# Minibinder variants against an ant GIY-YIG domain-containing protein

The target is a GIY-YIG domain-containing protein from Formicidae.

Target sequence: MTNVIYRLNCNDCDKSYIGQTKRHLRIRVNEHKNDVKKHESMHSVVSTHRLNNNHEFDFSSPMVLHNEKYYKKRDISEMFFIKKYKNNINLQKDTERLPDVYNGIIDLT

Starting binder sequence: MSPKERAERQAIADKHHRDVAKMLLKEVKKMTSKLDVRAFVARVIQRLGEMSMVIMGEITLEEYYAN

Folding the sequences together gives this model.
Amino acid sequence: MTNVIYRLNCNDCDKSYIGQTKRHLRIRVNEHKNDVKKHESMHSVVSTHRLNNNHEFDFSSPMVLHNEKYYKKRDISEMFFIKKYKNNINLQKDTERLPDVYNGIIDLT
Amino acid sequence: MSPKERAERQAIADKHHRDVAKMLLKEVKKMTSKLDVRAFVARVIQRLGEMSMVIMGEITLEEYYAN
Repeated sequence: MTNVIYRLNCNDCDKSYIGQTKRHLRIRVNEHKNDVKKHESMHSVVSTHRLNNNHEFDFSSPMVLHNEKYYKKRDISEMFFIKKYKNNINLQKDTERLPDVYNGIIDLT
Repeated sequence: MSPKERAERQAIADKHHRDVAKMLLKEVKKMTSKLDVRAFVARVIQRLGEMSMVIMGEITLEEYYAN
């Protein structure tokens, strides 16, 4: 699948990562899996969680949350799901472009 | 665009977001399933995109609320 918002669940705790990709989801997920091999300064939020906690994510079963071709809409959708699934490891500054007036509505979903 | 002009456009957008949020609140209270959540997310994304069209003058506010 391409052009998706997805959720990666940690196997060892209740945290998750919300991401998006225009590419094949398997390609993006494999990048997450292999990212720990990079220099420490290039580690993602996912790799940082894995290394700091000695945890692993379920790279075999990413959950597809939404499909959206257009980047601007996919960006909004990603922010929506980061706010919806609050027990996540995402940087909260990444949701600043989704106006806070929608928070109460998102919480009802 | 100057900082003042940007602030003025943001204030217009903020008002419209508040109005849109009120309308979407009514819709979310009708949701009963996971399929409804997917439809609602698509609706939120659509309304945010259309609001940018109103701000740019591509559609009128009246046309926006007629949908």

All structures and binding changes here are computed predictions of each variant's interface, not measurements.

## Helix 2 near target Leu65 and His66

R38T, in the binder's second helix, underperforms the starting design in silico by a wide margin. Binder Arg38 only grazes Leu65 on a target strand, yet with threonine the binder cannot be placed reliably. So light a contact does not explain the loss, and the starting design remains the baseline.

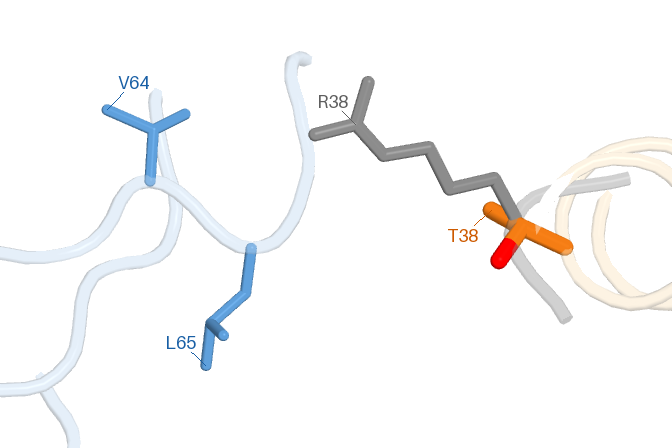
R38T beside target Val64 and Leu65, with the variant overlaid on the earlier pose, the old side chain gray, the new one orange and target residues blue. Throughout, dashed lines are the polar contacts of just the one model drawn; only those that persist from model to model count as bonds in the text.

A42L, one turn further along, comes out far ahead in the prediction and becomes the baseline. Binder Ala42 hardly reaches target His66, whereas leucine packs against His66, Ser77 and Phe80, probably filling space that a methyl group leaves empty. The binder also shifts: its Arg38 now meets target Phe80 and Thr109, its Val41 moves from target Phe80 to Ile105, and its Phe40 leaves target Ile105 and Thr109.

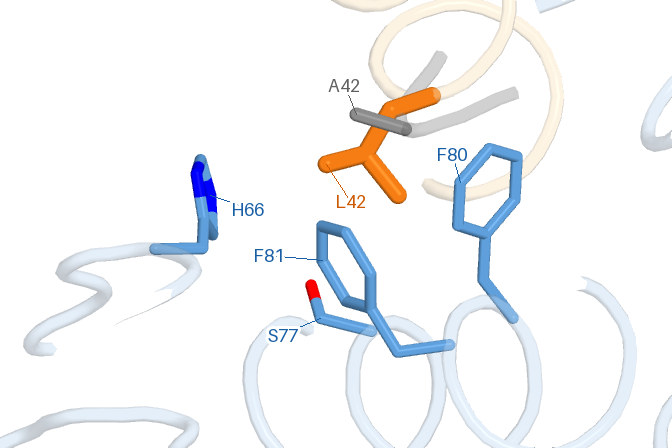
A42L among target His66, Ser77, Phe80 and Phe81, with the old binder overlaid on the new pose.

## Helix 1 and the flank of helix 2

A21L, in helix 1, is predicted to be very damaging. Binder Ala21 sits against target Val101 and Tyr102. Leucine keeps both neighbors and adds target Ile105, and further contacts appear elsewhere, including binder Ile45 with target Leu98. More contact need not mean a better fit: the larger side chain may keep the helix from settling closely against the target.

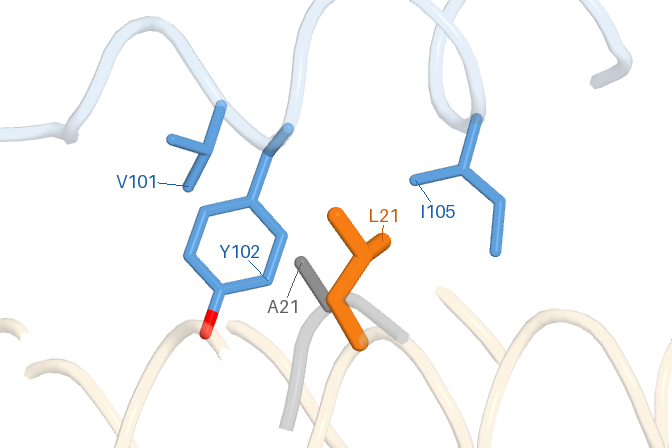
A21L with target Val101, Tyr102 and Ile105.

V28P, later in the same helix, falls far behind the baseline in the prediction. Binder Val28 rests on target Leu108, while proline merely brushes Ile105, and binder Val37 loses target Thr109. Proline lacks the backbone NH needed for helical hydrogen bonding, so local distortion probably compounds the lost packing.

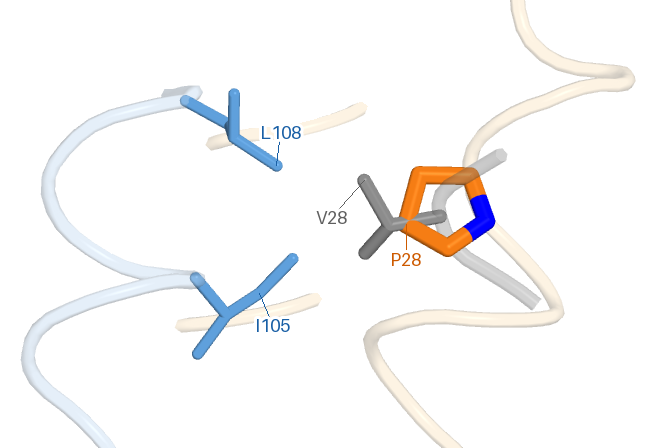
V28P near target Ile105 and Leu108.

R43K, in helix 2, is predicted to be harmless, but brings no gain and is not kept. Binder Arg43 has no consistent partner on the target. Lysine preserves the positive charge and lies near target Lys73, apparently without enough repulsion to matter.

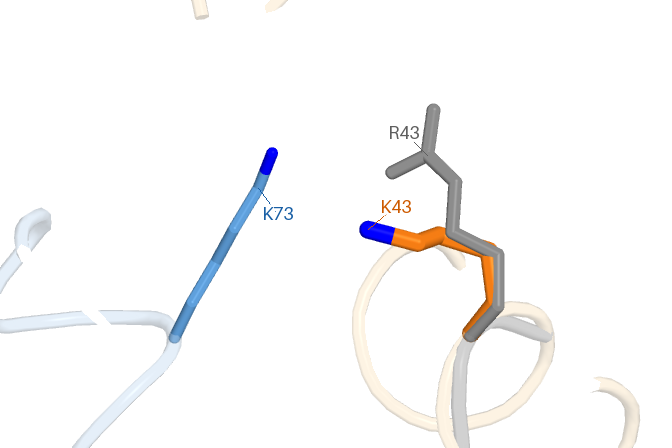
R43K and target Lys73.

A21V, back in helix 1, underperforms the baseline in silico. Valine touches the same target residues as alanine, Val101 and Tyr102, while binder Val28 trades target Leu108 for Ile105. Together with the larger loss for leucine, this suggests that binder position 21 has little room to spare. Alanine stays.

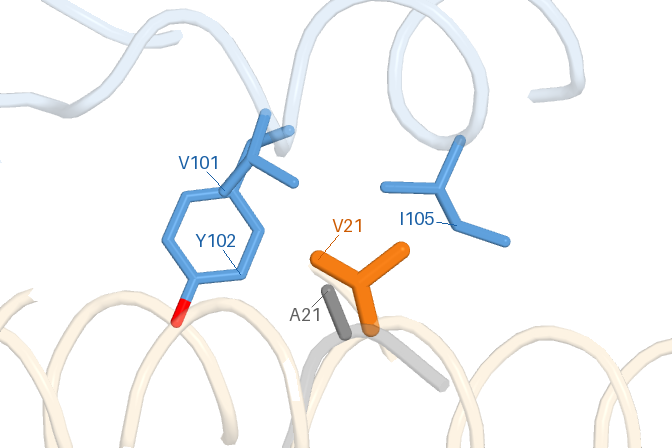
A21V alongside target Val101, Tyr102 and Ile105.

## Helix 2, from target Tyr70 to Thr109

E50Y, toward the end of helix 2, is predicted to destabilize the complex. Binder Glu50 lies against target Lys73, and tyrosine reaches both Lys72 and Lys73. However, binder Gln46 loses its hydrogen bond to target Glu68 and its packing with Lys73. The rigid ring may be too bulky to fit without disturbing that neighbor.

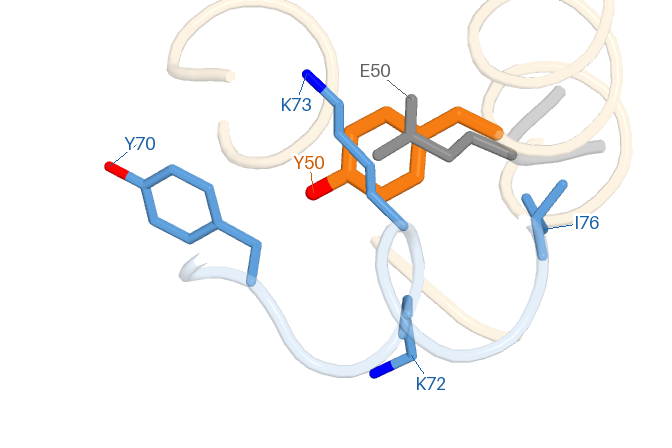
E50Y with target Tyr70, Lys72, Lys73 and Ile76.

E50L strongly outperforms the baseline in silico and is carried forward with A42L. Leucine retains the contact with target Lys73 and adds Tyr70, plausibly because a medium-sized nonpolar group suits both the lysine's hydrocarbon stem and the aromatic ring. Elsewhere, binder Glu63 comes to rest on target Tyr70, and binder Arg38 gains a hydrogen bond to the backbone of target Leu65.

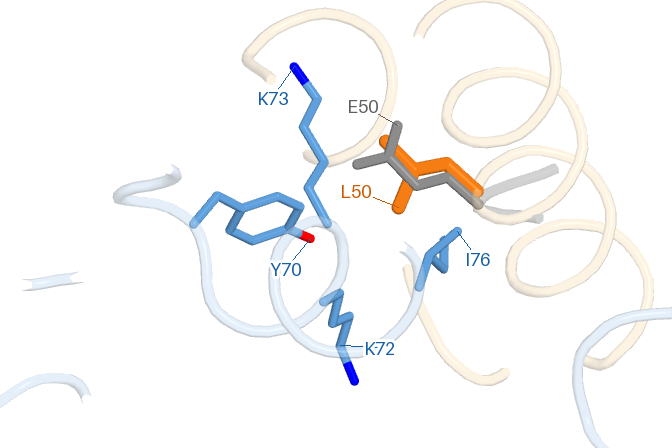
E50L among target Tyr70, Lys72, Lys73 and Ile76.

R38T, now made on the A42L/E50L baseline, is predicted to be tolerated but is not adopted. Threonine keeps arginine's contacts with target Phe80 and Thr109, giving up Phe81 and the Leu65 hydrogen bond. Binder Gln46 switches a hydrogen bond from target Glu68 to the Lys73 backbone and meets Ile76. The contrast with the starting design suggests that this interface depends less on binder Arg38.

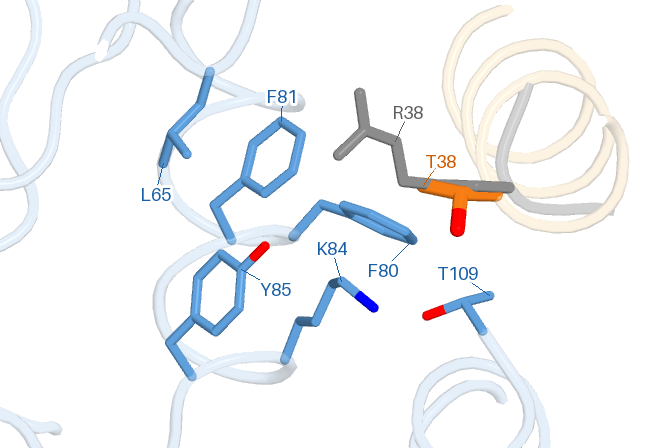
R38T with target Leu65, Phe80, Phe81, Lys84, Tyr85 and Thr109.

L50I comes out level with the baseline in the prediction, so leucine stays. Both isomers pack against target Tyr70 and Lys73, which suggests that size and nonpolar character matter more here than branching. Binder Lys34 and Gln46 gain hydrogen bonds to the target backbone, while binder Ile45 loses target Ile106.

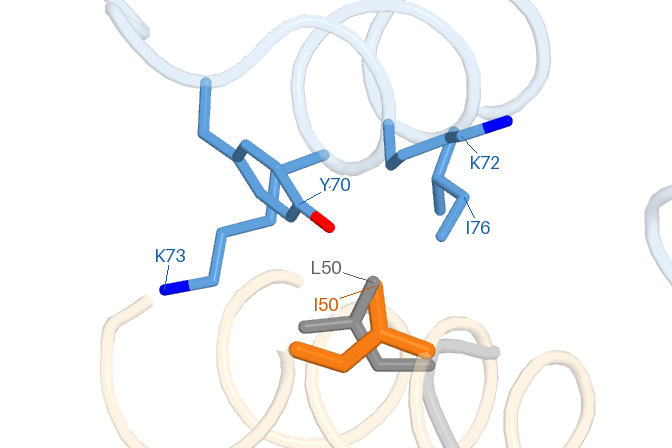
L50I beside target Tyr70, Lys72, Lys73 and Ile76.

L48A is predicted to be helpful and joins A42L/E50L in the baseline. In this background binder Leu48 only skims target Tyr102, as does alanine, but binder Val20 gains packing against that tyrosine. Removing bulk may let helix 1 approach the ring more closely, although the contacts at position 48 itself do not explain the gain.

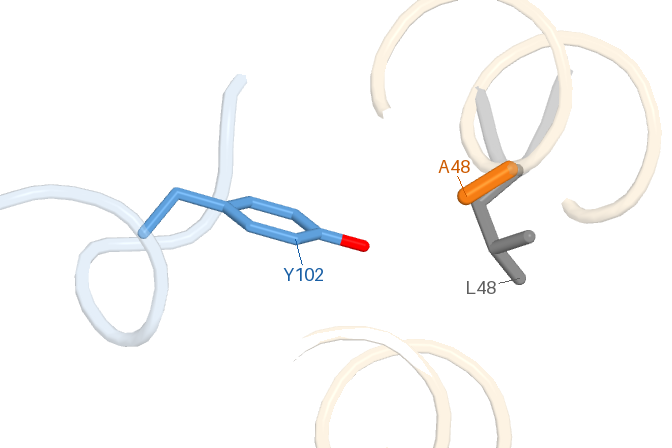
L48A next to target Tyr102.

I45P is predicted to destabilize the complex severely. Binder Ile45 spans target Phe80, Tyr102 and Ile106, linking two helical stretches of the target, and proline retains only Tyr102. Some contacts form elsewhere, but binder Leu24, Val28 and Val37 lose target Tyr102, Leu108 and Thr109, respectively. Lost hydrophobic packing and a disrupted helix are both likely causes, and this variant cannot separate them.

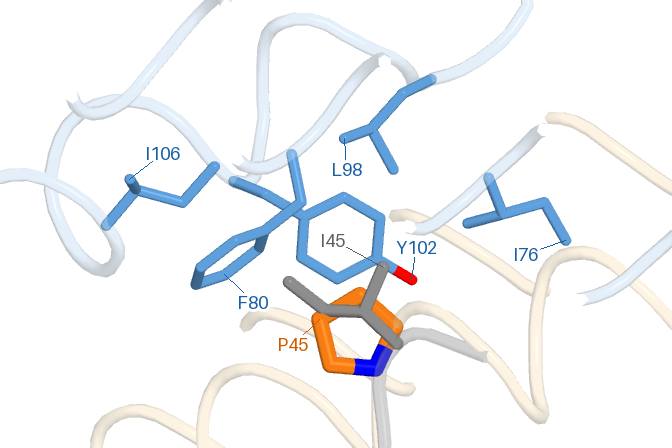
I45P amid target Ile76, Phe80, Leu98, Tyr102 and Ile106.

V37F, early in helix 2, comes out behind in the prediction. Binder Val37 contacts target Thr109, and phenylalanine extends to Leu108 as well. Meanwhile binder Val28 loses target Leu108, and binder Arg38 gives up its hydrogen bond to target Leu65 and approaches the similarly charged Lys84. The ring seems to win its extra contact at its neighbors' expense.

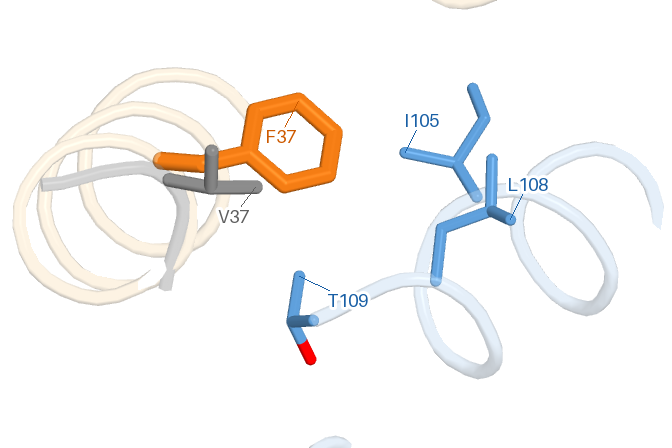
V37F near target Ile105, Leu108 and Thr109.

V41E is predicted to be tolerated, and the baseline is unchanged. Binder Val41 packs against target Ile105 and Thr109, whereas glutamate lies on Phe80, forms a salt bridge with Lys84 and hydrogen-bonds to Thr109. These polar partners may offset the cost of placing a charge in the interface, along with the packing lost by binder Val28, Arg38 and Met53.

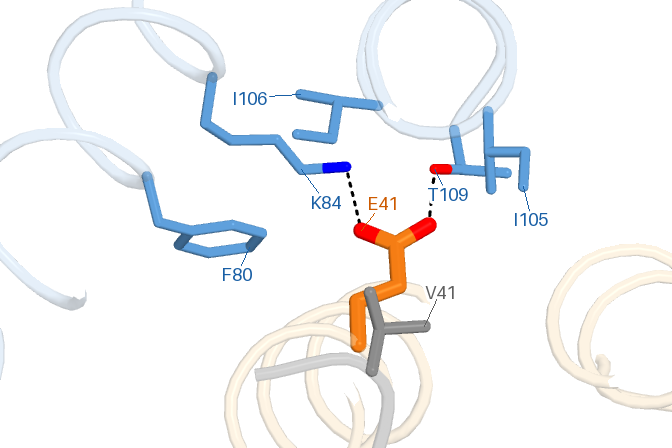
V41E with target Phe80, Lys84, Ile105, Ile106 and Thr109.

R38T, repeated with L48A present, performs on a par with the baseline in silico and is not kept. Threonine again holds target Phe80 and Thr109 without reaching Leu65 or Phe81. Binder Val41 picks up target Phe80, and binder Met53 loses target Ile76. Arginine's longer reach appears dispensable in this background too.

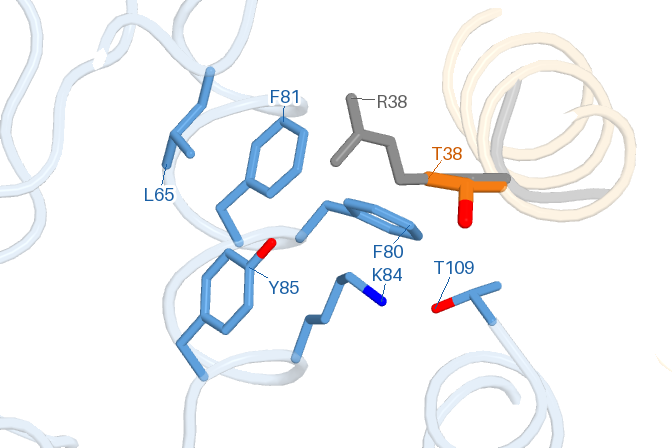
R38T among target Leu65, Phe80, Phe81, Lys84, Tyr85 and Thr109.

## Around target Tyr102 and Glu68

L24V, in helix 1, is predicted to be harmless, though it does not replace the baseline. Binder Leu24 touches target Tyr102 and Ile105, while the shorter valine reaches only Ile105. Binder Lys34 gains a hydrogen bond to the backbone of target Leu108. Other binder side chains still surround the tyrosine, which may be why the lost contact costs so little.

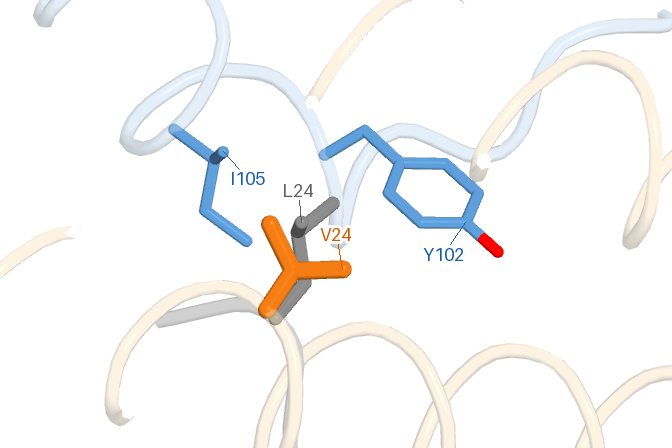
L24V beside target Tyr102 and Ile105.

Q46E, in helix 2, comes out about even in the prediction, and glutamine is retained. Binder Gln46 hydrogen-bonds to target Glu68 and Ser77 and leans on Lys73. Glutamate keeps the Ser77 and Lys73 contacts but bonds to target His66 in place of Glu68. That new bond may compensate for bringing a negative charge close to target Glu68.

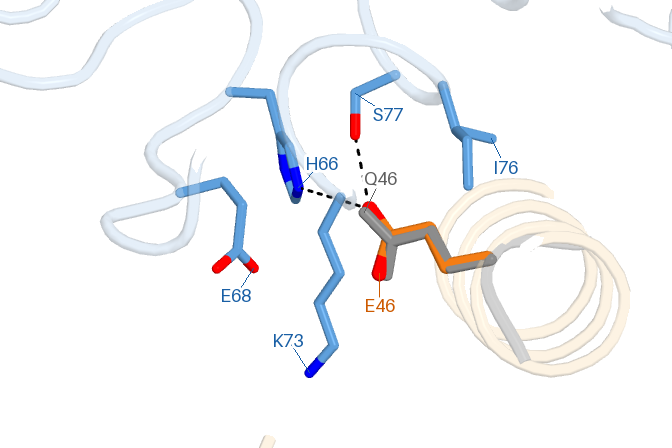
Q46E with target His66, Glu68, Lys73, Ile76 and Ser77.

## The whole interface

The best design overall is A42L/L48A/E50L, which far outperforms the starting design in silico and has a confidently predicted interface.

Final binder sequence: MSPKERAERQAIADKHHRDVAKMLLKEVKKMTSKLDVRAFVLRVIQRAGLMSMVIMGEITLEEYYAN

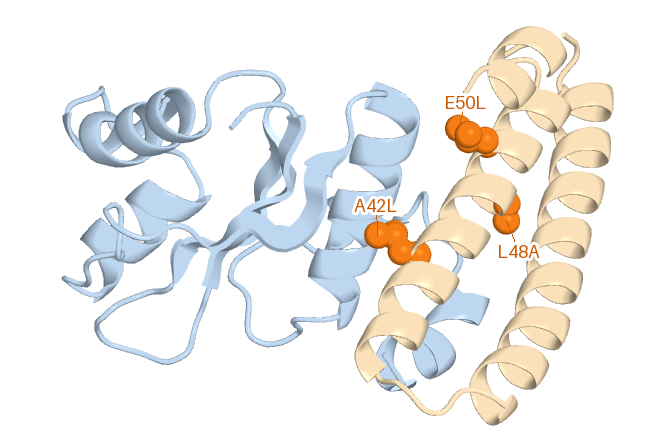
The final complex, with the target pale blue, the binder pale orange and the A42L/L48A/E50L side chains as orange spheres.

The predictions favor a mostly nonpolar binding face built around helix 2. Binder Leu42 covers target His66, Ser77, Phe80 and Phe81, and binder Ile45 bridges target Phe80, Tyr102 and Ile106. At binder position 50, leucine or isoleucine suits target Tyr70 and Lys73 better than glutamate or tyrosine. Helix 1 supplies the rest of the face, with binder His17, Val20, Ala21 and Leu24 around target Tyr102, and binder Leu25 and Val28 on target Ile105 and Leu108.

Close to target Tyr102, the predictions prefer alanine at binder positions 21 and 48. Once the leucines at 42 and 50 are present, they allow some latitude elsewhere in the binder: valine at 24, threonine at 38 and glutamate at 41 or 46 are each tolerated individually. They disfavor larger side chains at 21, the aromatic rings tried at 37 and 50, and proline at helical positions 28 and 45. Added bulk is favored where it appears to fill open space, and not where it seems to crowd an existing fit.